# Reading side-chain swaps at a nanobody interface

The target is a winged helix-turn-helix domain-containing protein from Gemmiger.

Target sequence: MLPTQTECPLQYADIELWPDGRTLQHGVPVALSPTERALLAAFILQAGRALSRRQLLAQVWGVAGGLRTRTVDIHVNHLRRKLGPGLRLVTVFGVGYRLEREG

Starting nanobody, numbered sequentially along the chain: QVQLQESGGGLVQPGGSLRLSCAASGRTFSYYSTSWFRQAPGKEREFVAVAIAFGGGAFYADSVQGRFTVSRDDAKNTVYLQMNSLKPEDTAVYYCAISILGRAGELTRYWGQGTQVTVSA

Predicted structure:
């Protein structure tokens, strides 16, 4: 018997990311692609941690070295543009990217 | 933590089809991309396909592109691998897997038990 699951949104600042793909910022819908949503989820779940491009590829795209690491950079740039400075997503030189904790 | 269970394997003739299922329990499945891997006797486990989280698209190994299709049903915590035009070289144990980053930054991959697919005349 499979367990019954209840889904809650992931939250960061004024951003809500729902499991059905809805993304809201200050209550207003923001259009993210499926891979942008998965990448955002990975960062919110690991706020405060620097994540390497390889770690992000593994979690979001599920591959061990099958995709180029620039794929991560492209999607990070899309997230930064679409969600703006409220998404405190910083580049950590020599390591990867980190979503800063709010508190 | 997370438990994965594959099903749907079996014996099939070349050119035939099978549909594999990967059911997950324990955690919210929709947040994580789910991959299929396979391991033939004497070989290392190799990537086959991935169903991207949040109802996203898919990515396939070159050897299966155009023949295999991955899909997901997040309401049932299940990912499917539809395998068409099967060839003897597709014979392997097929595994589903998810990768989760822990609080300490460790990457842990959870695997199912595997399901045998045999393609022979």
């Amino acid at each position: 018997m499979l367990p019954t699951q209840t889904e809650c949104p992931l939250q960061y600042a004024d951003i809500e990311l729902w499991p059905d793909g809805r993304t809201l910022q200050h209550g207003v819908p923001v259009a993210l692609s499926p891979t942008e949503r998965a990448l955002l989820a990975a960062f919110i779940l690991q706020a405060g941690r620097a994540l390497s491009r390889r770690q992000l590829l593994a979690q979001v795209w599920g591959v061990a070295g099958g995709l180029r690491t620039r794929t991560v950079d492209i999607h990070v740039n899309h997230l930064r543009r679409k969600l703006g400075p409220g998404l405190r997503l910083v580049t950590v030189f020599g390591v990867g990217y980190r979503l800063e904790r709010e508190g | 933590q997370v438990q994965l269970q594959e099903s749907g394997g079996g014996l099939v003739q070349p050119g035939g089809s099978l549909r594999l299922s990967c059911a997950a329990s324990g955690r919210t499945f929709s947040y994580y991309s789910t991959s299929w891997f396979r391991q033939a006797p004497g070989k290392e486990r190799e990537f086959v396909a991935v169903a991207i989280a949040f109802g996203g698209g898919a990515f396939y190994a070159d050897s299966v592109q155009g023949r295999f299709t991955v899909s997901r049903d997040d309401a049932k915590n299940t990912v499917y691998l539809q395998m068409n035009s099967l060839k003897p070289e597709d014979t392997a144990v097929y595994y589903c897997a998810i990768s989760i980053l822990g609080r300490a930054g460790e990457l842990t991959r959870y695997w199912g038990q595997g399901t045998q697919v045999t393609v022979s005349a």

All structures and outcomes described here come from computation, not measurement.

## CDR2 and the surface around target Ala38

The first variant makes the nanobody swaps Ile52→Lys in CDR2 and Arg103→Gly in CDR3, and is predicted to be deleterious relative to the starting design, our initial reference. Ile52 lightly brushes target Thr35, Ala38, Val60 and Trp61, while the Arg103 backbone hydrogen-bonds to target Arg49. The variant cannot be placed reliably, but a charge may sit poorly on the largely nonpolar surface facing position 52.

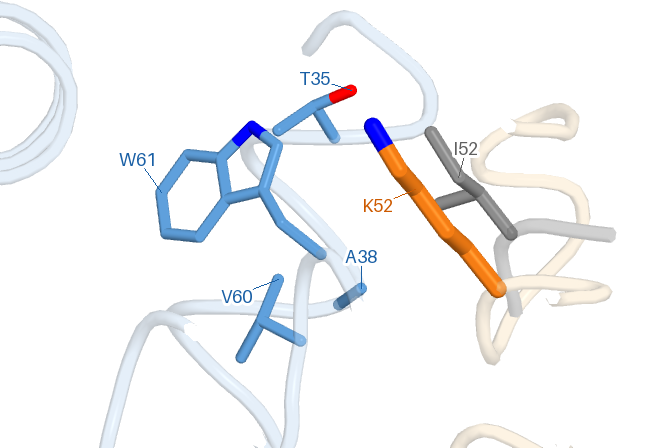
Ile52→Lys, with the old side chain in gray, the new one in orange, and target Thr35, Ala38, Val60 and Trp61 in blue. These views use one predicted model apiece and draw its polar contacts as dashes; some don't hold up in repeat predictions, and the text doesn't count them.

With Ser35→Lys in CDR1 and Phe54→Ile in CDR2, the modelled interaction gets weaker. In the reference, Ser35 hydrogen-bonds to the backbone of target Gly62, and Phe54 nestles among target residues including Leu17, Trp18, Arg37 and Ala38. The new geometry is uncertain; lysine may be too long, or isoleucine may cover less surface than the ring.

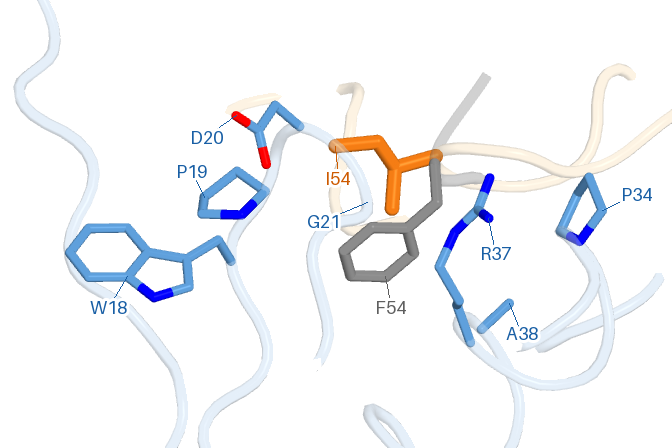
Phe54→Ile, overlaid on the reference pose near target Trp18, Arg37 and Ala38.

Pairing Phe54→Asn with Gly57→Arg is predicted to be damaging. A small polar group replaces the ring, and a long charged side chain appears where Gly57 grazes target Pro34. Either could hurt, and no dependable model shows the new contacts.

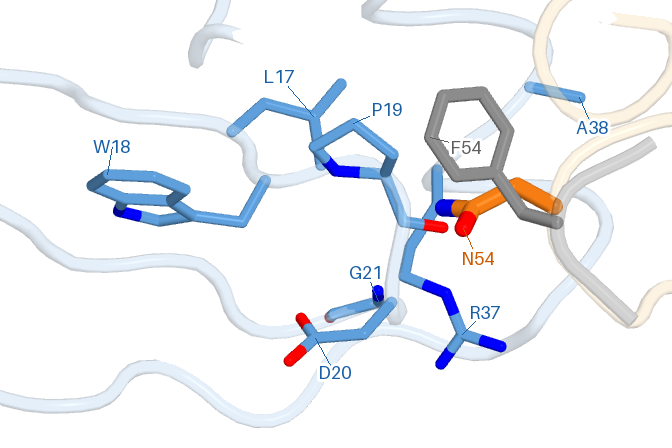
Phe54→Asn, overlaid on the reference pose near target Leu17, Gly21 and Arg37.

Thr28→Leu in CDR1 with Phe54→Trp is predicted to be deleterious, so the starting design remains the reference. Thr28 lies against target Glu7, a charged neighbor that may not suit leucine, and tryptophan may be too large for the Phe54 site. Both ideas are tentative, since the variant's placement is unresolved.

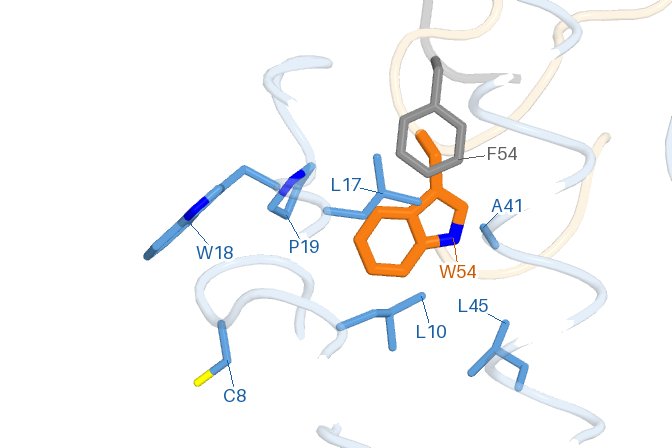
Phe54→Trp beside target Leu10, Leu17, Trp18 and Ala41.

## CDR3 near target Arg49

Arg103→Gly combined with Thr108→Tyr is predicted to be strongly beneficial, and this variant becomes the reference. Position 103 loses its backbone hydrogen bond to target Arg49, and neither new residue holds a steady target contact. Elsewhere, binder Tyr31 gains hydrogen bonds to the backbones of target Leu10 and Leu17 and settles against the latter, while binder Phe54 loses contact with target Pro19 and Ala41 and its hydrogen bond to Arg37. The swaps may act indirectly by changing how the nanobody sits, though neither can be credited alone.

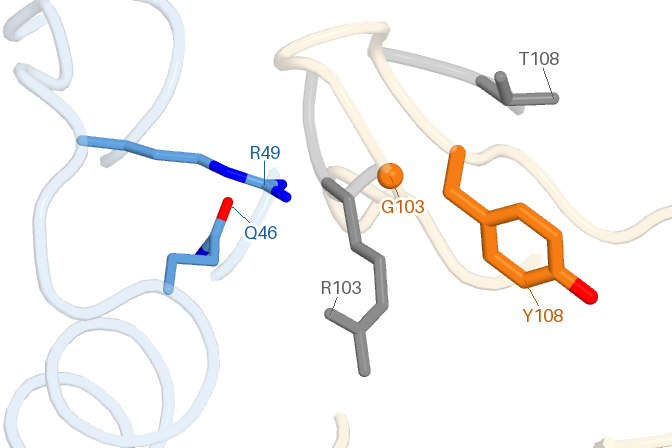
Arg103→Gly and Thr108→Tyr, shown with target Gln46 and Arg49.

Adding Leu101→Ser and Ala104→Gly makes the modelled interaction stronger, and both swaps are carried forward. Leu101 rests on target Leu51, whereas serine only skims target Gln46, Arg49 and Gln59. Position 104 has no lasting contact either way. Serine may suit these polar neighbors and glycine may relax the loop, but the contacts do not explain the gain.

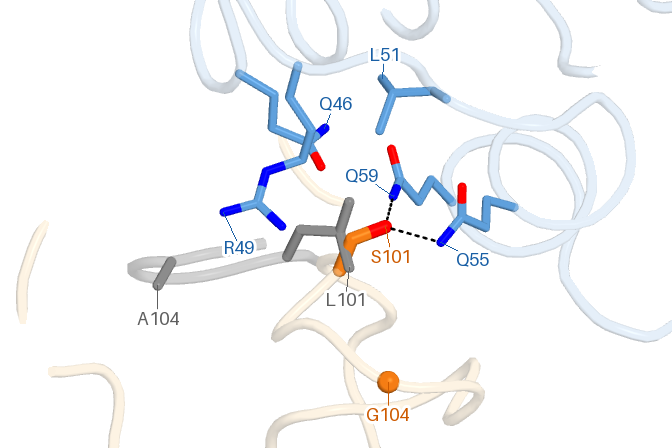
Leu101→Ser and Ala104→Gly near target Gln46, Arg49, Leu51 and Gln59.

## CDR1 and the patch around target Leu17

The adjacent swaps Ser30→Tyr and Tyr31→Leu are predicted to be severely damaging. In the reference, Ser30 meets target Pro19, and Tyr31 spreads over target Leu10, Leu17, Trp18, Pro19 and Ala41 while hydrogen-bonding to the target backbone. No reliable arrangement emerges for the variant; losing the ring at 31 and crowding position 30 are both plausible causes.

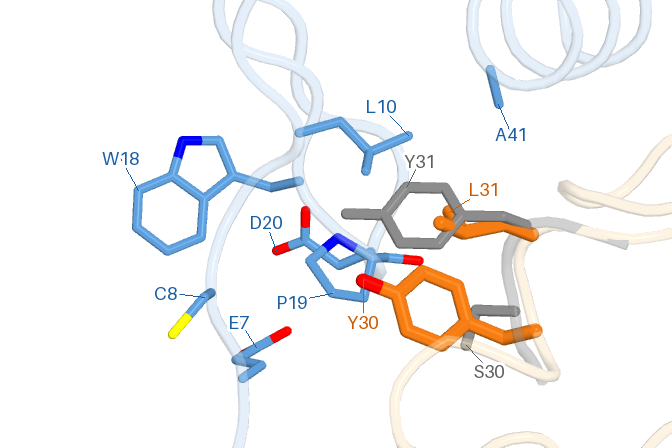
Ser30→Tyr and Tyr31→Leu, overlaid on the reference pose near target Leu10, Trp18 and Pro19.

Tyr31→Phe, together with Arg109→Asp in CDR3, is predicted to be advantageous and gives the next reference. Phenylalanine keeps the ring's packing but gives up the hydrogen bonds to target Cys8, Leu10 and Leu17, suggesting that the hydroxyl is dispensable. Position 109 has no steady target contact before or after. Binder Ile52 shifts from target Trp61 to Thr35, binder Phe59 now meets that tryptophan, and the backbone of binder Ile100 gains a hydrogen bond to target Gln59.

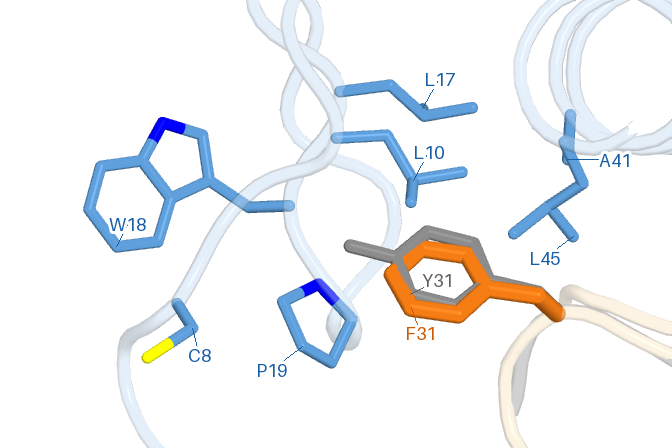
Tyr31→Phe among target Leu10, Leu17, Trp18, Pro19 and Ala41.

## Around target Ala58 and Trp61

With Gly56→Tyr in CDR2 and Leu107→Phe in CDR3, the modelled interaction gets much weaker. Gly56 just reaches target Pro34, and Leu107 fits against Arg54, Gln55 and Ala58 on a target helix. Either site may lack room for a rigid ring, although the variant's geometry is too uncertain to tell.

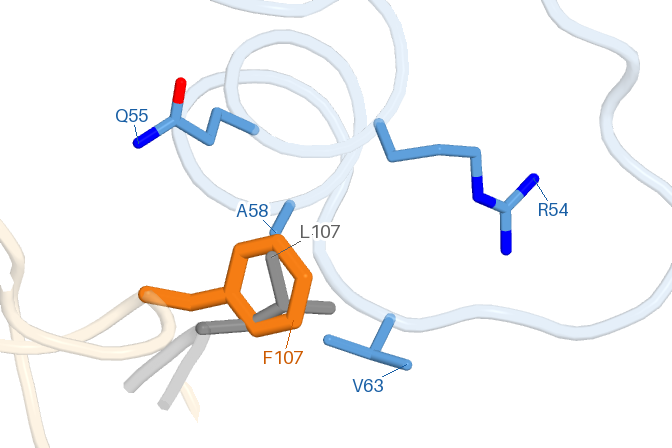
Leu107→Phe beside target Arg54, Gln55 and Ala58.

The CDR2 swaps Ile52→His and Phe59→Trp are predicted to be deleterious. Histidine leaves target Thr35 to lie against Trp61 and hydrogen-bond to its backbone. Position 59, however, trades packing with target Trp61 and Ala64 for a glancing contact with Val63. Binder Ser33 and Val50 also lose their packing against target Val60 and Trp61, respectively. The new hydrogen bond apparently cannot offset the looser fit.

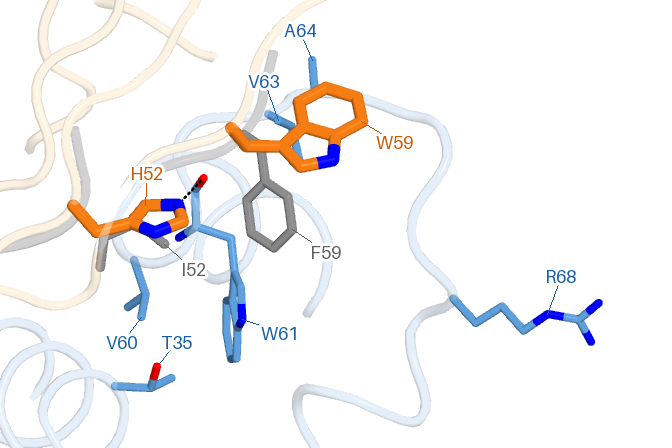
Ile52→His and Phe59→Trp near target Thr35, Trp61, Val63 and Ala64.

A variant carrying Phe31→Ala in CDR1 and Ser99→Gly in CDR3 is predicted to be highly damaging. It removes both the ring covering the patch around target Leu17 and the side chain resting on target Ala58 and Gln59. Lost packing is a likely cause, though no trustworthy model of the complex confirms it.

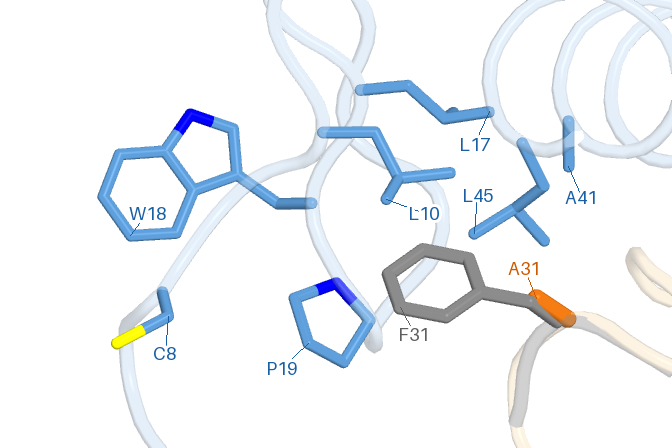
Phe31→Ala, overlaid on the reference pose near target Leu10, Leu17 and Trp18.

Ser35→Leu in CDR1 plus Leu107→Ser leaves the modelled interaction far weaker. Position 35 makes only faint contacts with either residue, while Ser107 merely grazes the target helix that leucine covers. Binder Tyr108 gains a hydrogen bond to the backbone of target Ala58, but binder Ser99 loses its packing there, and the backbones of binder Ile100 and Ser101 lose their hydrogen bonds to target Gln59 and Gln55. Leu107 may therefore help hold CDR3 in place.

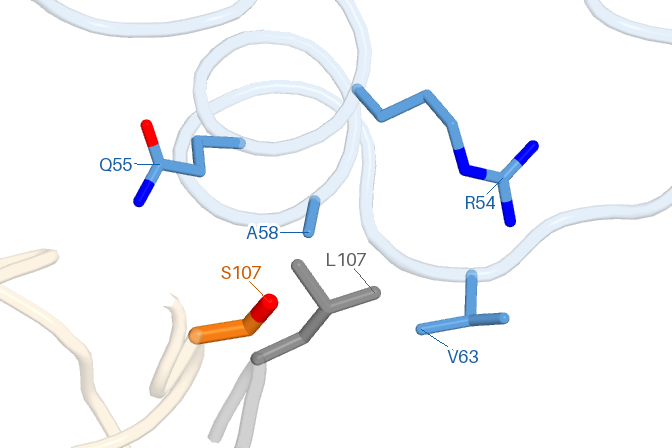
Leu107→Ser beside target Arg54, Gln55 and Ala58.

Phe59→Asp with Tyr108→Phe is predicted to be neutral, and the reference stays. Asp59 keeps only a light contact with target Ala64, so a ring at 59 appears optional. In the current reference, Tyr108 lies against target Ala58 and Val63 and hydrogen-bonds to the Val63 backbone. Phenylalanine loses that bond but keeps the packing and also reaches target Gly62, which may be enough.

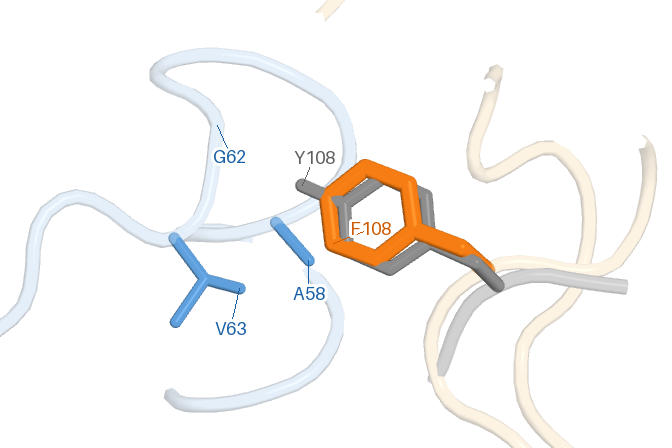
Tyr108→Phe beside target Ala58, Gly62 and Val63.

## The CDR1 and CDR3 contact surfaces

Restoring starting residues through Phe31→Tyr and Ser101→Leu is predicted to be tolerated, without displacing the reference. Tyr31 keeps the ring contacts and regains hydrogen bonds to the backbones of target Leu10 and Leu17. Leu101 retains the backbone bond to target Gln55 and meets Arg49, while binder Leu107 loses contact with target Arg54. This hints that the accompanying swaps at 104 and 109 contribute to the earlier gains, though neither is tested alone.

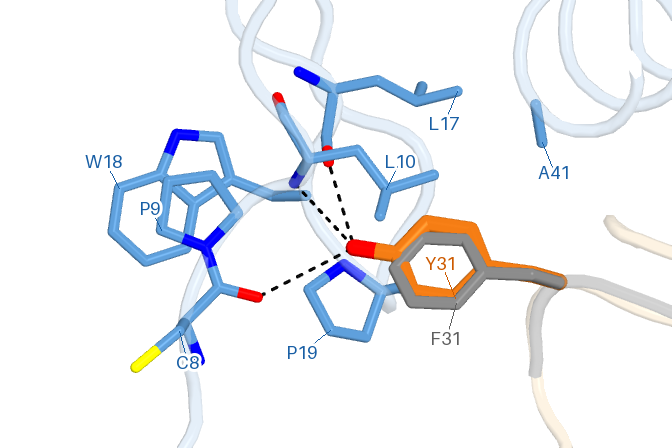
Phe31→Tyr among target Leu10, Leu17, Trp18 and Pro19.

Ser30→Thr and Tyr108→Gln together are predicted to be strongly deleterious. Thr30 sits more loosely against target Pro19. Gln108 still contacts target Val63 but loses the hydrogen bond, and neither it nor binder Ser99 remains packed against target Ala58. Since the Phe108 variant is tolerated without that bond, the missing ring is a likelier cause, though threonine may contribute.

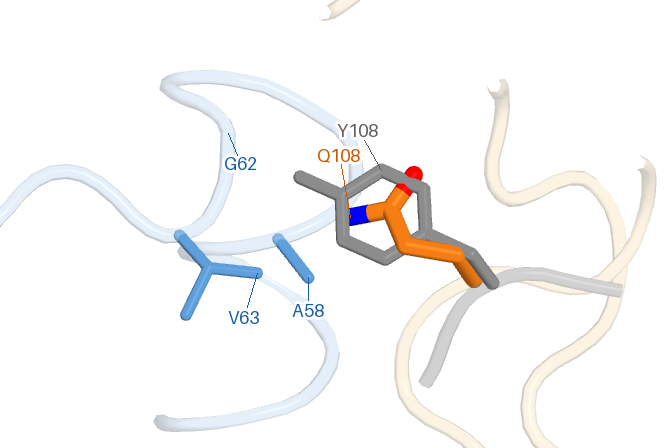
Tyr108→Gln beside target Ala58, Gly62 and Val63.

With the CDR1 swaps Arg27→Val and Ser30→Leu, the modelled interaction gets weaker. Position 27 has no steady contact either way, and Leu30 still meets target Pro19. Binder Ser33 gains a hydrogen bond to the backbone of target Gln59, and binder Phe54 reaches target Leu10 and Pro19, but binder Phe31 loses target Leu17, Trp18 and Pro19. The swaps may nudge this ring out of position.

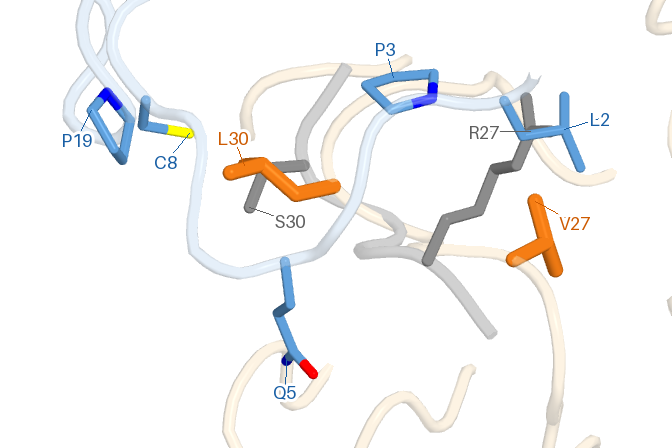
Arg27→Val and Ser30→Leu near target Pro3, Cys8 and Pro19.

## The whole interface

The best design carries Tyr31→Phe, Leu101→Ser, Arg103→Gly, Ala104→Gly, Thr108→Tyr and Arg109→Asp. Its predicted interaction is far stronger than that of the starting design, and its interface is modelled with confidence.

Final sequence: QVQLQESGGGLVQPGGSLRLSCAASGRTFSFYSTSWFRQAPGKEREFVAVAIAFGGGAFYADSVQGRFTVSRDDAKNTVYLQMNSLKPEDTAVYYCAISISGGGGELYDYWGQGTQVTVSA

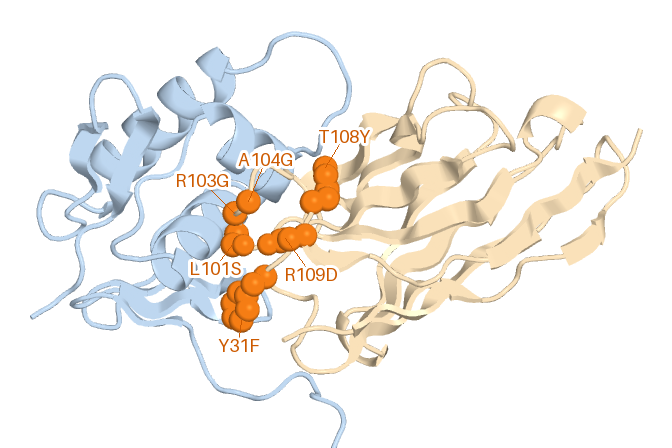
The final complex, with the target in pale blue, the nanobody in pale orange and the side chains that differ from the start as orange spheres.

The predictions favor a binder with Phe or Tyr at 31, covering the nonpolar patch around target Leu17, and Phe at 54, against target Arg37 and Ala38. In CDR3, they favor Leu107 and an aromatic residue at 108, covering the surface around target Ala58 and Val63. Binder Ser33, Val50, Ile52 and Ser99 add close packing, and the backbone at 100 and 101 supplies hydrogen bonds. Position 101 accepts Ser or Leu, and 59 accepts Phe or Asp. Gly103, Gly104 and Asp109 belong to the favored combination despite making no steady target contact.

Because the swaps come in pairs, these preferences are inferences. The predictions argue against removing the rings at 31 and 108, replacing Phe54 or Leu107, putting Lys or His at 52, and enlarging the small residues at 30, 35, 56 and 57. They also favor preserving broad packing over gaining a hydrogen bond at its expense.